Designing a minibinder against a stress-response A/B barrel protein

How does a helix hold on to a surface where charged and oily side chains lie side by side? Burying hydrocarbon is favorable, but taking water away from a charge is costly unless a partner replaces it. This site poses that problem, with arginines and acidic residues close to valine, leucine and isoleucine. It belongs to a stress-response A/B barrel domain-containing protein from Pseudomonadota.

Target sequence: MAGDKHMWVRVAYWLGKPKDGVEEEFVHGVNTIVIPGLQALPGVLGAEALWPCQSEDNAPDVYGLIHVHFNSAADIDDMLASPERTAFREKIVGVVELFEGRLSHVNYEVAA

Starting sequence of the 73-residue binder: NDDEDEIKILEEKIRVNEGIIRIYRQIQRILRSFFPGDPEADKRIARLNAYIDFLEEDISLLRRQLRRLRRRQ

Modelled complex:
Amino acid sequence: MAGDKHMWVRVAYWLGKPKDGVEEEFVHGVNTIVIPGLQALPGVLGAEALWPCQSEDNAPDVYGLIHVHFNSAADIDDMLASPERTAFREKIVGVVELFEGRLSHVNYEVAA
Amino acid sequence: NDDEDEIKILEEKIRVNEGIIRIYRQIQRILRSFFPGDPEADKRIARLNAYIDFLEEDISLLRRQLRRLRRRQ
């Protein structure tokens, strides 16, 4: 198609684990607060949480993932700089604080 | 010149964010030292971790912007 350009995915990695006793609350909060909030941000084409169900023996120690889809790398940076993103952070801090560890991000270009 | 001014603004924003992270980590050390095992202190520590992660995202964005400007020089 004319203007064939690659899609982009911003991936968040949950490195660690939820605090003892709040695992279900954390997962529910990500699924019902964080993901819908991401879907509403400017430039976001879609967002989903990925929870491991069938891990290989040597799987990396990642508790879960968030994928957020964009048309371009510039759209990612526009979202990150937006006032909507700032407001979103205050809505999700109560979910993020249930997690013991780091939330780390990589922006990927979809090659194929 | 406009690029040089913008570079200085971005550099200052990065320094400010890095300073805030250092303050937050210092507060966390104090909370761990004086209130070990206290659930309210643990909640405050976790909230500060969330804000540190947010500030690190902001620093990453600022650094990408800075690299683009420096390449234009």
């Amino acid at each position: 198609m004319a203007g064939d350009k690659h899609m982009w995915v911003r991936v968040a990695y949950w490195l660690g684990k939820p605090k003892d006793g709040v695992e279900e609350e954390f997962v529910h909060g990500v699924n019902t607060i964080v993901i819908p909030g991401l879907q509403a941000l400017p430039g976001v084409l879609g967002a989903e949480a990925l929870w491991p169900c069938q891990s290989e023996d040597n799987a990396p120690d990642v508790y879960g993932l968030i994928h957020v889809h964009f048309n371009s790398a510039a759209d990612i940076d526009d979202m990150l700089a937006s006032p909507e993103r700032t407001a979103f952070r205050e809505k999700i801090v109560g979910v993020v604080e249930l997690f013991e560890g780091r939330l780390s991000h990589v922006n990927y270009e979809v090659a194929a | 010149n406009d690029d040089e001014d913008e570079i200085k603004i971005l550099e200052e924003k990065i320094r400010v964010n890095e300073g805030i992270i250092r303050i937050y980590r210092q507060i966390q050390r104090i909370l761990r030292s004086f209130f070990p095992g206290d659930p309210e202190a643990d909640k405050r520590i976790a909230r500060l971790n969330a804000y540190i992660d947010f500030l690190e995202e902001d620093i990453s964005l600022l650094r990408r912007q800075l690299r683009r400007l420096r390449r234009r020089q």

All structures and binding effects described here come from computation, and none has been measured in a laboratory.

In the starting model, the binder's second helix lies against the target. Each trial makes its substitutions in the best design so far and is compared with that design.

Trial 1. Binder Asp53 forms a salt bridge with target Arg102 and a hydrogen bond to the backbone of Leu103. Binder Glu57 pairs with target Arg10, Arg85 and Arg89, and both packs against and hydrogen-bonds to His105. What happens when p.Asp53Trp/p.Glu57Gln removes both negative charges? Prediction: computed binding stays about level, and the starting design is kept. Trp53 lies against target Val96, Phe99, Gly101, Arg102 and Leu103, while Gln57 hydrogen-bonds to Arg89 and His105. The new packing may offset the lost salt bridges, though the two effects cannot be separated.

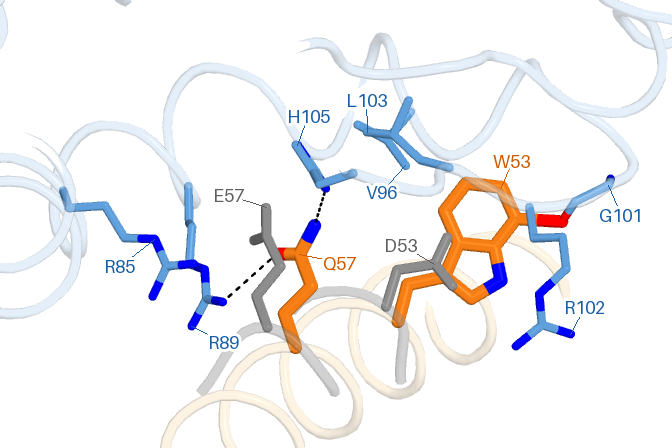
Binder substitutions p.Asp53Trp/p.Glu57Gln, with old side chains in gray, new ones in orange, and target residues, including Arg89, Arg102 and His105, in blue. These views use one predicted model apiece and draw its polar contacts as dashes; the text goes by what most predictions agree on, which may be fewer bonds.

Trial 2. Binder Glu18, in the first helix, has no lasting contact with the target, and Asp53 still pairs with target Arg102. How does p.Glu18Gln/p.Asp53Met fare? Prediction: the variant is more likely to bind, by the model, and becomes the best design so far. Gln18 stays clear of the target, and Met53 packs against its Val96 and Arg102. Binder Ala50 and Phe54 gain contacts with target Glu97 and Val96 respectively, while binder Glu57 loses its hydrogen bond to target His105 and binder Leu61 touches less of the target. A flexible, nonpolar side chain may suit the edge of the valine patch, but Gln18 could also contribute.

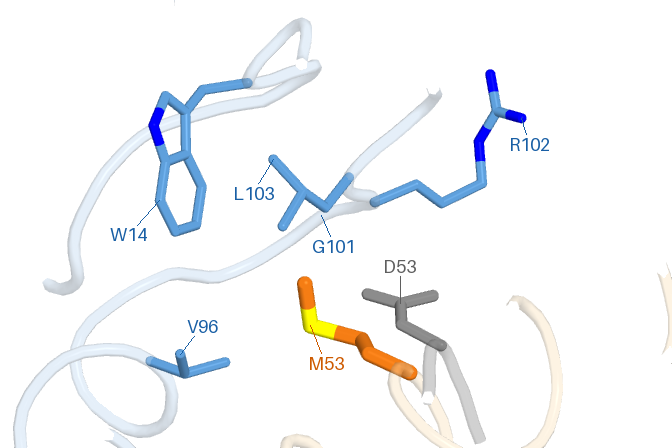
Binder p.Asp53Met beside target Val96, Arg102 and Leu103.

Trial 3. Binder Phe35 sits in a loop with no steady hold on the target, and Leu61 rests on target Leu80. What does p.Phe35Leu/p.Leu61Asn do? Prediction: computed binding goes up, and both substitutions are carried forward. Leu35 makes no steady target contact either, and Asn61 still rests on Leu80. The contacts do not explain the gain.

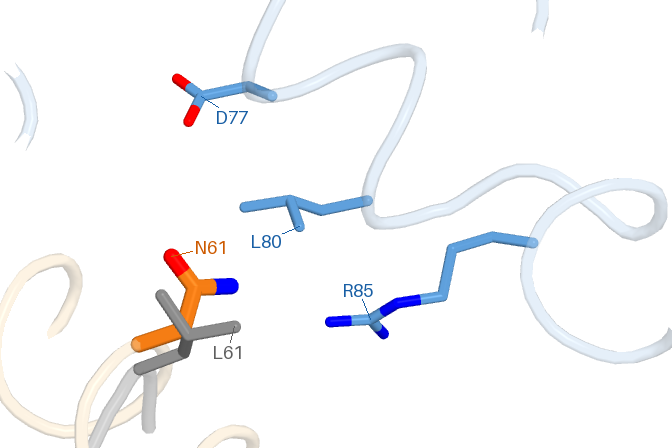
Binder p.Leu61Asn among target Asp77, Leu80 and Arg85.

Trial 4. Binder Ile20, in the first helix, has no regular target partner. Binder Arg68, which began in a salt bridge with target Asp77, now only grazes it. Does p.Ile20Lys/p.Arg68Gln make a difference? Prediction: the variant is expected to bind about as well, and is not kept. Neither new residue holds a target contact, so little seems to be at stake at either position. Binder Met53, whose packing comes and goes between models, here touches target Val96, Gly101 and Arg102.

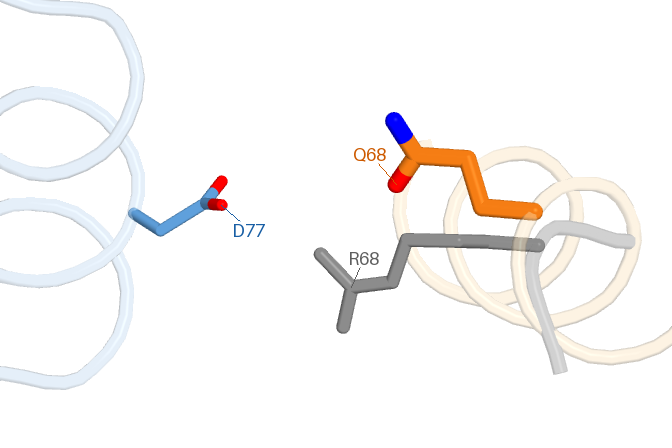
Binder p.Arg68Gln with target Asp77.

Trial 5. Binder Ala46 brushes target Lys19 and Glu97, while binder Arg47 lies on target Val93 and forms a salt bridge with Glu97. What if p.Ala46Arg/p.Arg47Met moves the positive charge one place along? Prediction: this design is predicted to bind far worse and is dropped. Arg46 takes over the salt bridge with Glu97 but comes close to the positive Lys19, and Met47 keeps only the Val93 contact. Repulsion, or a less favorable geometry for the ion pair, may be responsible.

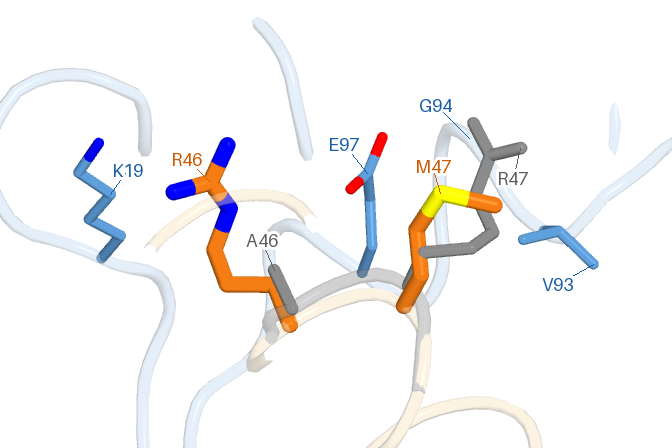
Binder p.Ala46Arg/p.Arg47Met near target Lys19, Val93 and Glu97.

Trial 6. Binder Phe54 packs against target Arg89, Ile92, Val93 and Val96, with a backbone hydrogen bond to Arg89. Binder Glu57 bridges to target Arg10, Arg85 and Arg89 and lies against His105. What follows from p.Phe54Leu/p.Glu57Thr? Prediction: computed binding goes down sharply, and the pair is discarded. The model finds no reliable placement for the binder, so there are no new contacts to read. Leucine may cover the nonpolar patch less fully, and short, neutral threonine cannot form salt bridges.

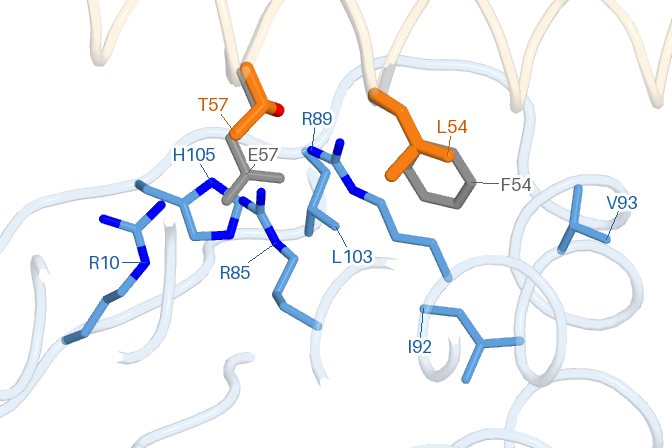
Binder p.Phe54Leu/p.Glu57Thr, overlaid on the earlier pose, with target Arg10, Arg85, Arg89, Ile92 and Val93.

Trial 7. Binder Phe54 covers the patch around target Ile92 and Val93, and binder Asn61 touches target Leu80. How does the model respond to p.Phe54Val/p.Asn61Met? Prediction: it rates the variant far less likely to bind, and the best design so far stands. No dependable complex emerges. Valine has less reach than phenylalanine and is a poorer helix former, which offers a plausible reason, although Met61 may share the responsibility.

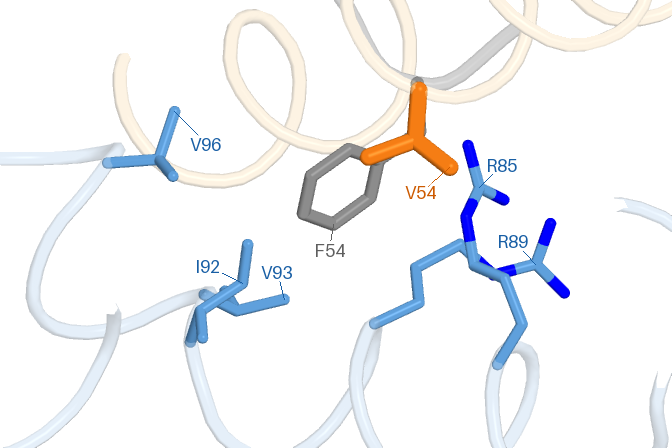
Binder p.Phe54Val facing target Arg89, Ile92, Val93 and Val96.

Trial 8. Binder Ala46 sits at the fringe of target Lys19 and Glu97, and binder Glu57 pairs with the cluster of target Arg10, Arg85 and Arg89. What comes of p.Ala46Leu/p.Glu57Gln? Prediction: a steep fall in computed binding rules the variant out. The binder adopts a different pose, with Leu46 against target Lys19, Val22 and Leu98, and Gln57 just skimming Ile33 and Lys91. Losing the charge may loosen the original pose while leucine favors another. Gln57 is tolerated in trial 1, but there it comes with Trp53 and its broad packing.

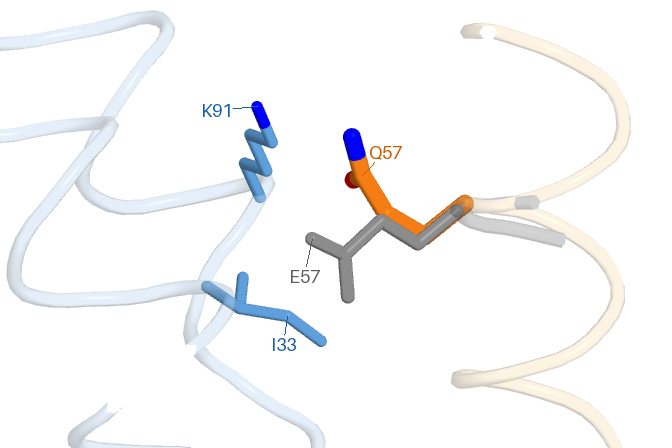
Binder p.Glu57Gln near target Ile33 and Lys91, with the earlier binder superimposed on the new pose.

Trial 9. Binder Glu57 faces the target's arginine cluster, and binder Arg64 forms a salt bridge with target Asp77. Removing one charge of each sign preserves the net charge, so what does p.Glu57Gln/p.Arg64Gln change? Prediction: the variant is much less likely to bind, by the model, and is set aside. Its position on the target is uncertain. This suggests that individual ion pairs matter beyond the net charge, since glutamine can hydrogen-bond but cannot balance a charged partner.

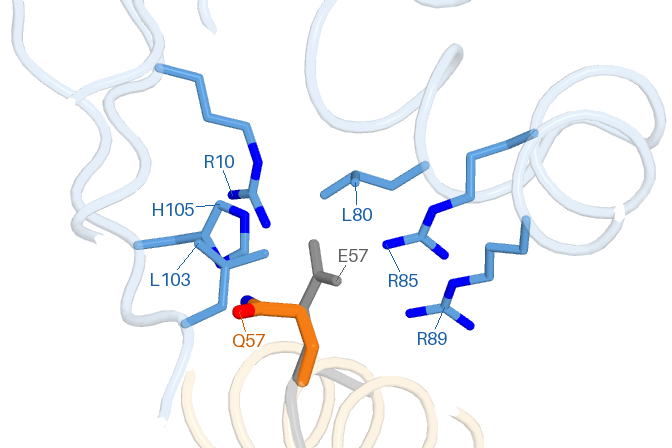
Binder p.Glu57Gln, superimposed on the earlier pose, with target Arg10, Arg85, Arg89 and His105.

Trial 10. Binder Tyr51 hydrogen-bonds to target Glu90 and rests on Val93, which binder Phe54 also covers. What happens when p.Tyr51Arg/p.Phe54Asp exchanges both rings for charges? Prediction: computed binding drops heavily, and neither substitution is retained. The model cannot dock the binder with confidence. Although target Glu90 and Arg89 offer opposite charges nearby, the likely costs are lost aromatic packing and a carboxylate facing hydrocarbon.

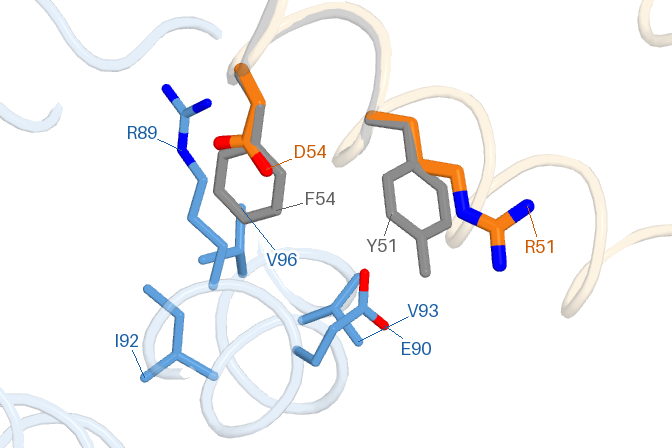
Binder p.Tyr51Arg/p.Phe54Asp, placed in the earlier pose, beside target Arg89, Glu90, Ile92 and Val93.

Trial 11. Binder Ala50 fits against target Val96 and Glu97, and binder Asp58 forms salt bridges with target Arg85 and Arg89. Where does p.Ala50Asn/p.Asp58Gln leave the design? Prediction: it is expected to bind much worse, so the pair is rejected. No trustworthy pose is found. Asparagine may be too large or polar for alanine's place, and glutamine gives up a charge that complements the arginines. Either could account for the loss.

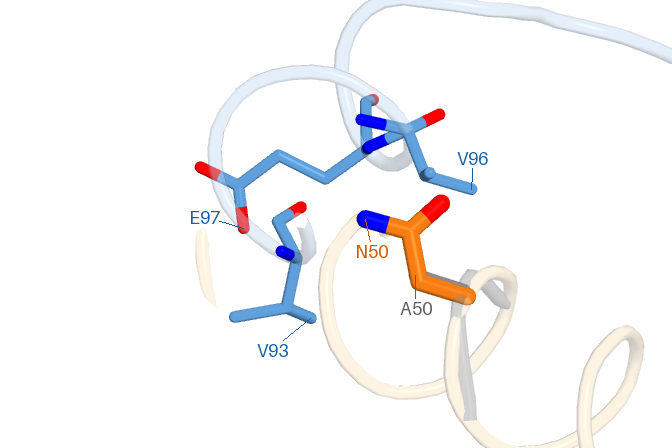
Binder p.Ala50Asn, overlaid on the earlier pose, next to target Val93, Val96 and Glu97.

Trial 12. Binder Asp58 pairs with target Arg85 and Arg89, while binder Asn61 lies on target Leu80. What is the effect of p.Asp58Leu/p.Asn61Ser? Prediction: computed binding goes down a long way, and the best design so far is unchanged. The model settles on no convincing arrangement. As in trial 11, position 58 loses its negative charge, which hints that the arginines need it, though serine's shorter reach may also matter.

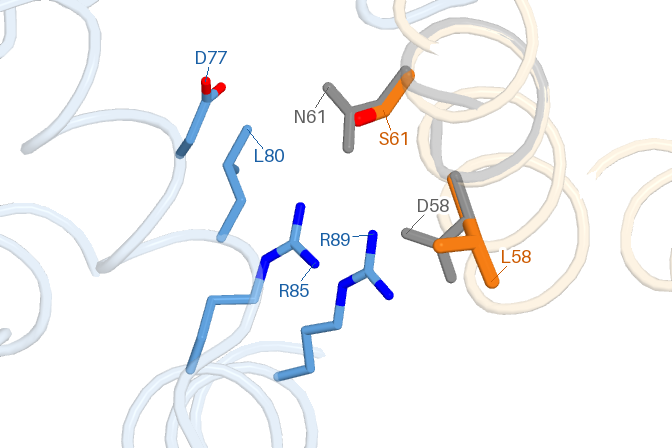
Binder p.Asp58Leu/p.Asn61Ser, shown in the earlier pose, with target Asp77, Leu80, Arg85 and Arg89.

Trial 13. Binder Ala46 makes only glancing contact with target Lys19 and Glu97, and binder Phe54 spans target Arg89, Ile92, Val93 and Val96. What does the added bulk of p.Ala46Val/p.Phe54Trp bring? Prediction: the design is far less likely to bind, by the model, and is not taken further. Val46 packs against Glu97, and Trp54 keeps phenylalanine's partners except Val93. Binder Met53 gains target Leu103, but binder Ala50 loses target Val96 and Glu97, and binder Tyr51 loses target Val93. One or both larger side chains may prop the helix away from the surface.

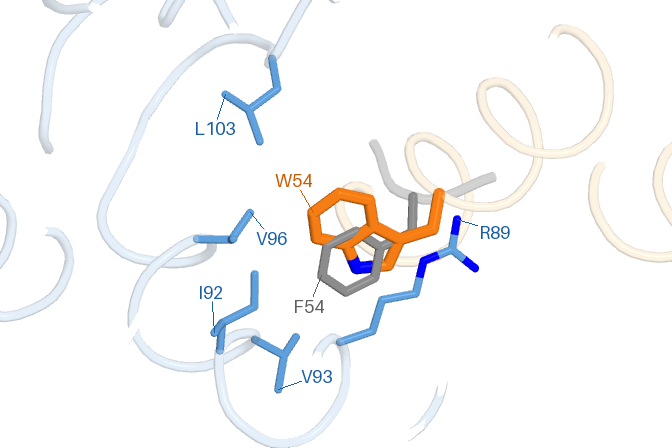
Binder p.Phe54Trp with target Arg89, Ile92, Val93 and Val96.

Trial 14. Binder Glu57 reaches target Arg10, Arg85 and Arg89, and binder Arg64 reaches target Asp77. How does p.Glu57Asn/p.Arg64Leu compare? Prediction: this variant is predicted to bind far worse and is left behind. Its docking is too uncertain to interpret. It removes the same salt bridges as trial 9 using different side chains, which points to the missing charges without showing which counts more.

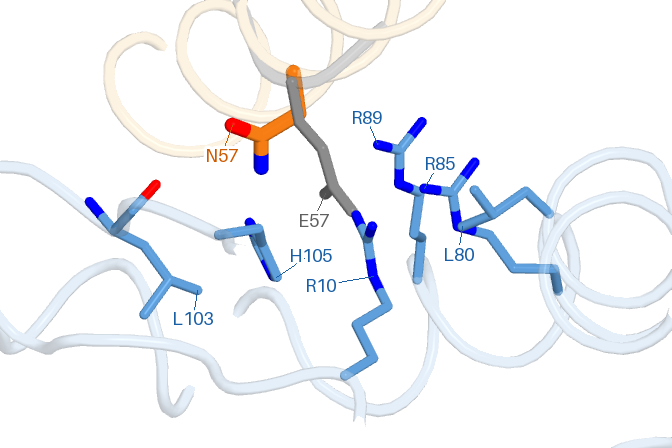
Binder p.Glu57Asn, aligned to the earlier pose, among target Arg10, Arg85, Arg89 and His105.

Trial 15. Binder Arg47 pairs with target Glu97 and shares target Val93 with binder Phe54. What results when p.Arg47Phe/p.Phe54Leu puts the aromatic ring two helical turns earlier? Prediction: computed binding declines steeply, and the substitutions are not adopted. The model gives no credible binding mode. A ring at position 47 cannot supply the salt bridge, and it probably cannot make up for a smaller side chain at 54.

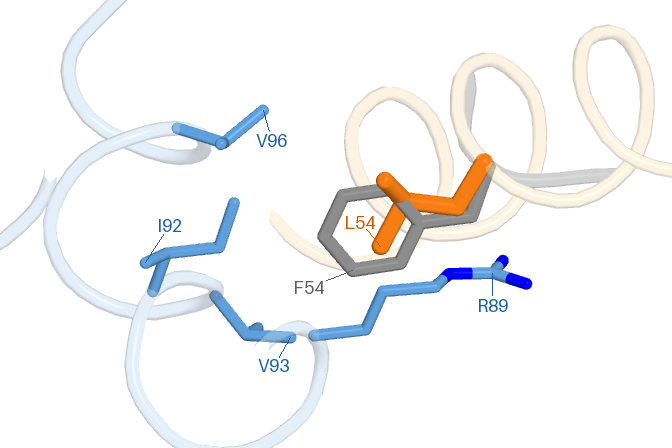
Binder p.Phe54Leu against target Arg89, Ile92, Val93 and Val96.

Trial 16. Binder Ala46 lightly touches target Lys19 and Glu97, and binder Arg47 engages target Val93 and Glu97. What does p.Ala46Tyr/p.Arg47Ile do here? Prediction: the model finds it much less likely to bind, and it is not kept. Tyr46 packs against target Lys19, Glu97 and Glu100 and hydrogen-bonds to Glu100, while Ile47 retains only Val93. These new contacts apparently fail to repay the lost salt bridge, the cost of bulk at 46, or both.

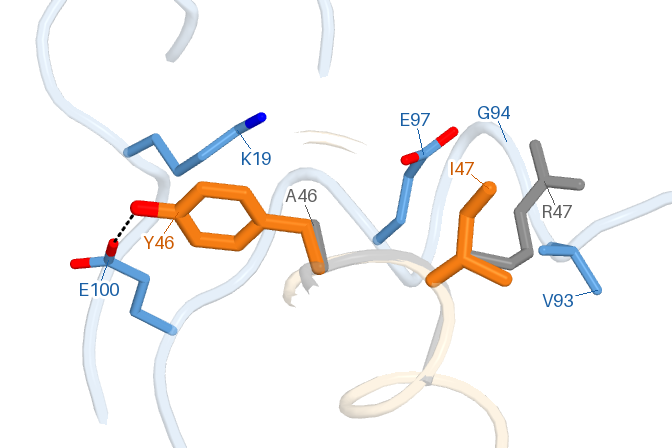
Binder p.Ala46Tyr/p.Arg47Ile near target Lys19, Val93, Glu97 and Glu100.

The best design overall comes from trial 3 and carries p.Glu18Gln/p.Phe35Leu/p.Asp53Met/p.Leu61Asn. It is predicted to bind far better than the starting design, and its interface is modelled with confidence.

Final binder sequence: NDDEDEIKILEEKIRVNQGIIRIYRQIQRILRSFLPGDPEADKRIARLNAYIMFLEEDISNLRRQLRRLRRRQ

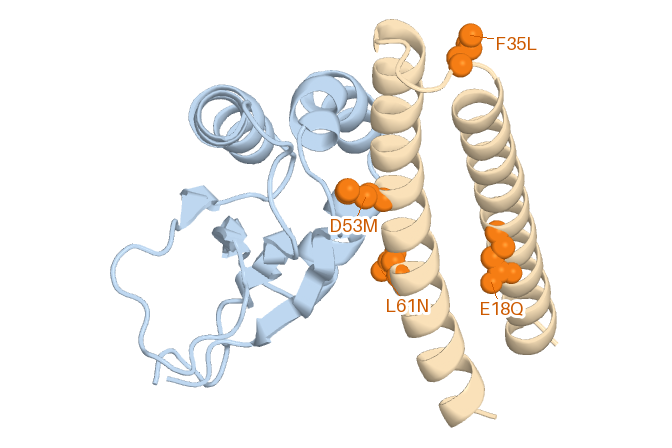
The whole final complex, with the target in pale blue, the binder in pale orange, and side chains that differ from the start as orange spheres.

So what does this target want? Every substitution is tested in a pair, so the lessons for single positions are inferences. The predictions favor a helix with a closely fitted nonpolar center: Phe54 over target Ile92, Val93 and Val96, small Ala50 against target Val96, and Tyr51 on target Val93 with a hydrogen bond to Glu90. Around that center they favor matched charges, with binder Glu57 and Asp58 facing the target's arginine cluster, Arg47 facing target Glu97, and Arg64 facing target Asp77. Methionine at binder position 53 and asparagine at 61 accompany the gains, although Met53 has no steady contact in the final model, and Arg68 appears dispensable.

The predictions argue against replacing Phe54 with a smaller, larger or charged residue, and against enlarging Ala46 or Ala50. They also discourage giving up the charges at binder positions 47, 57, 58 and 64. Only the variant with Trp53 loses one of these, at position 57, and still holds its computed binding.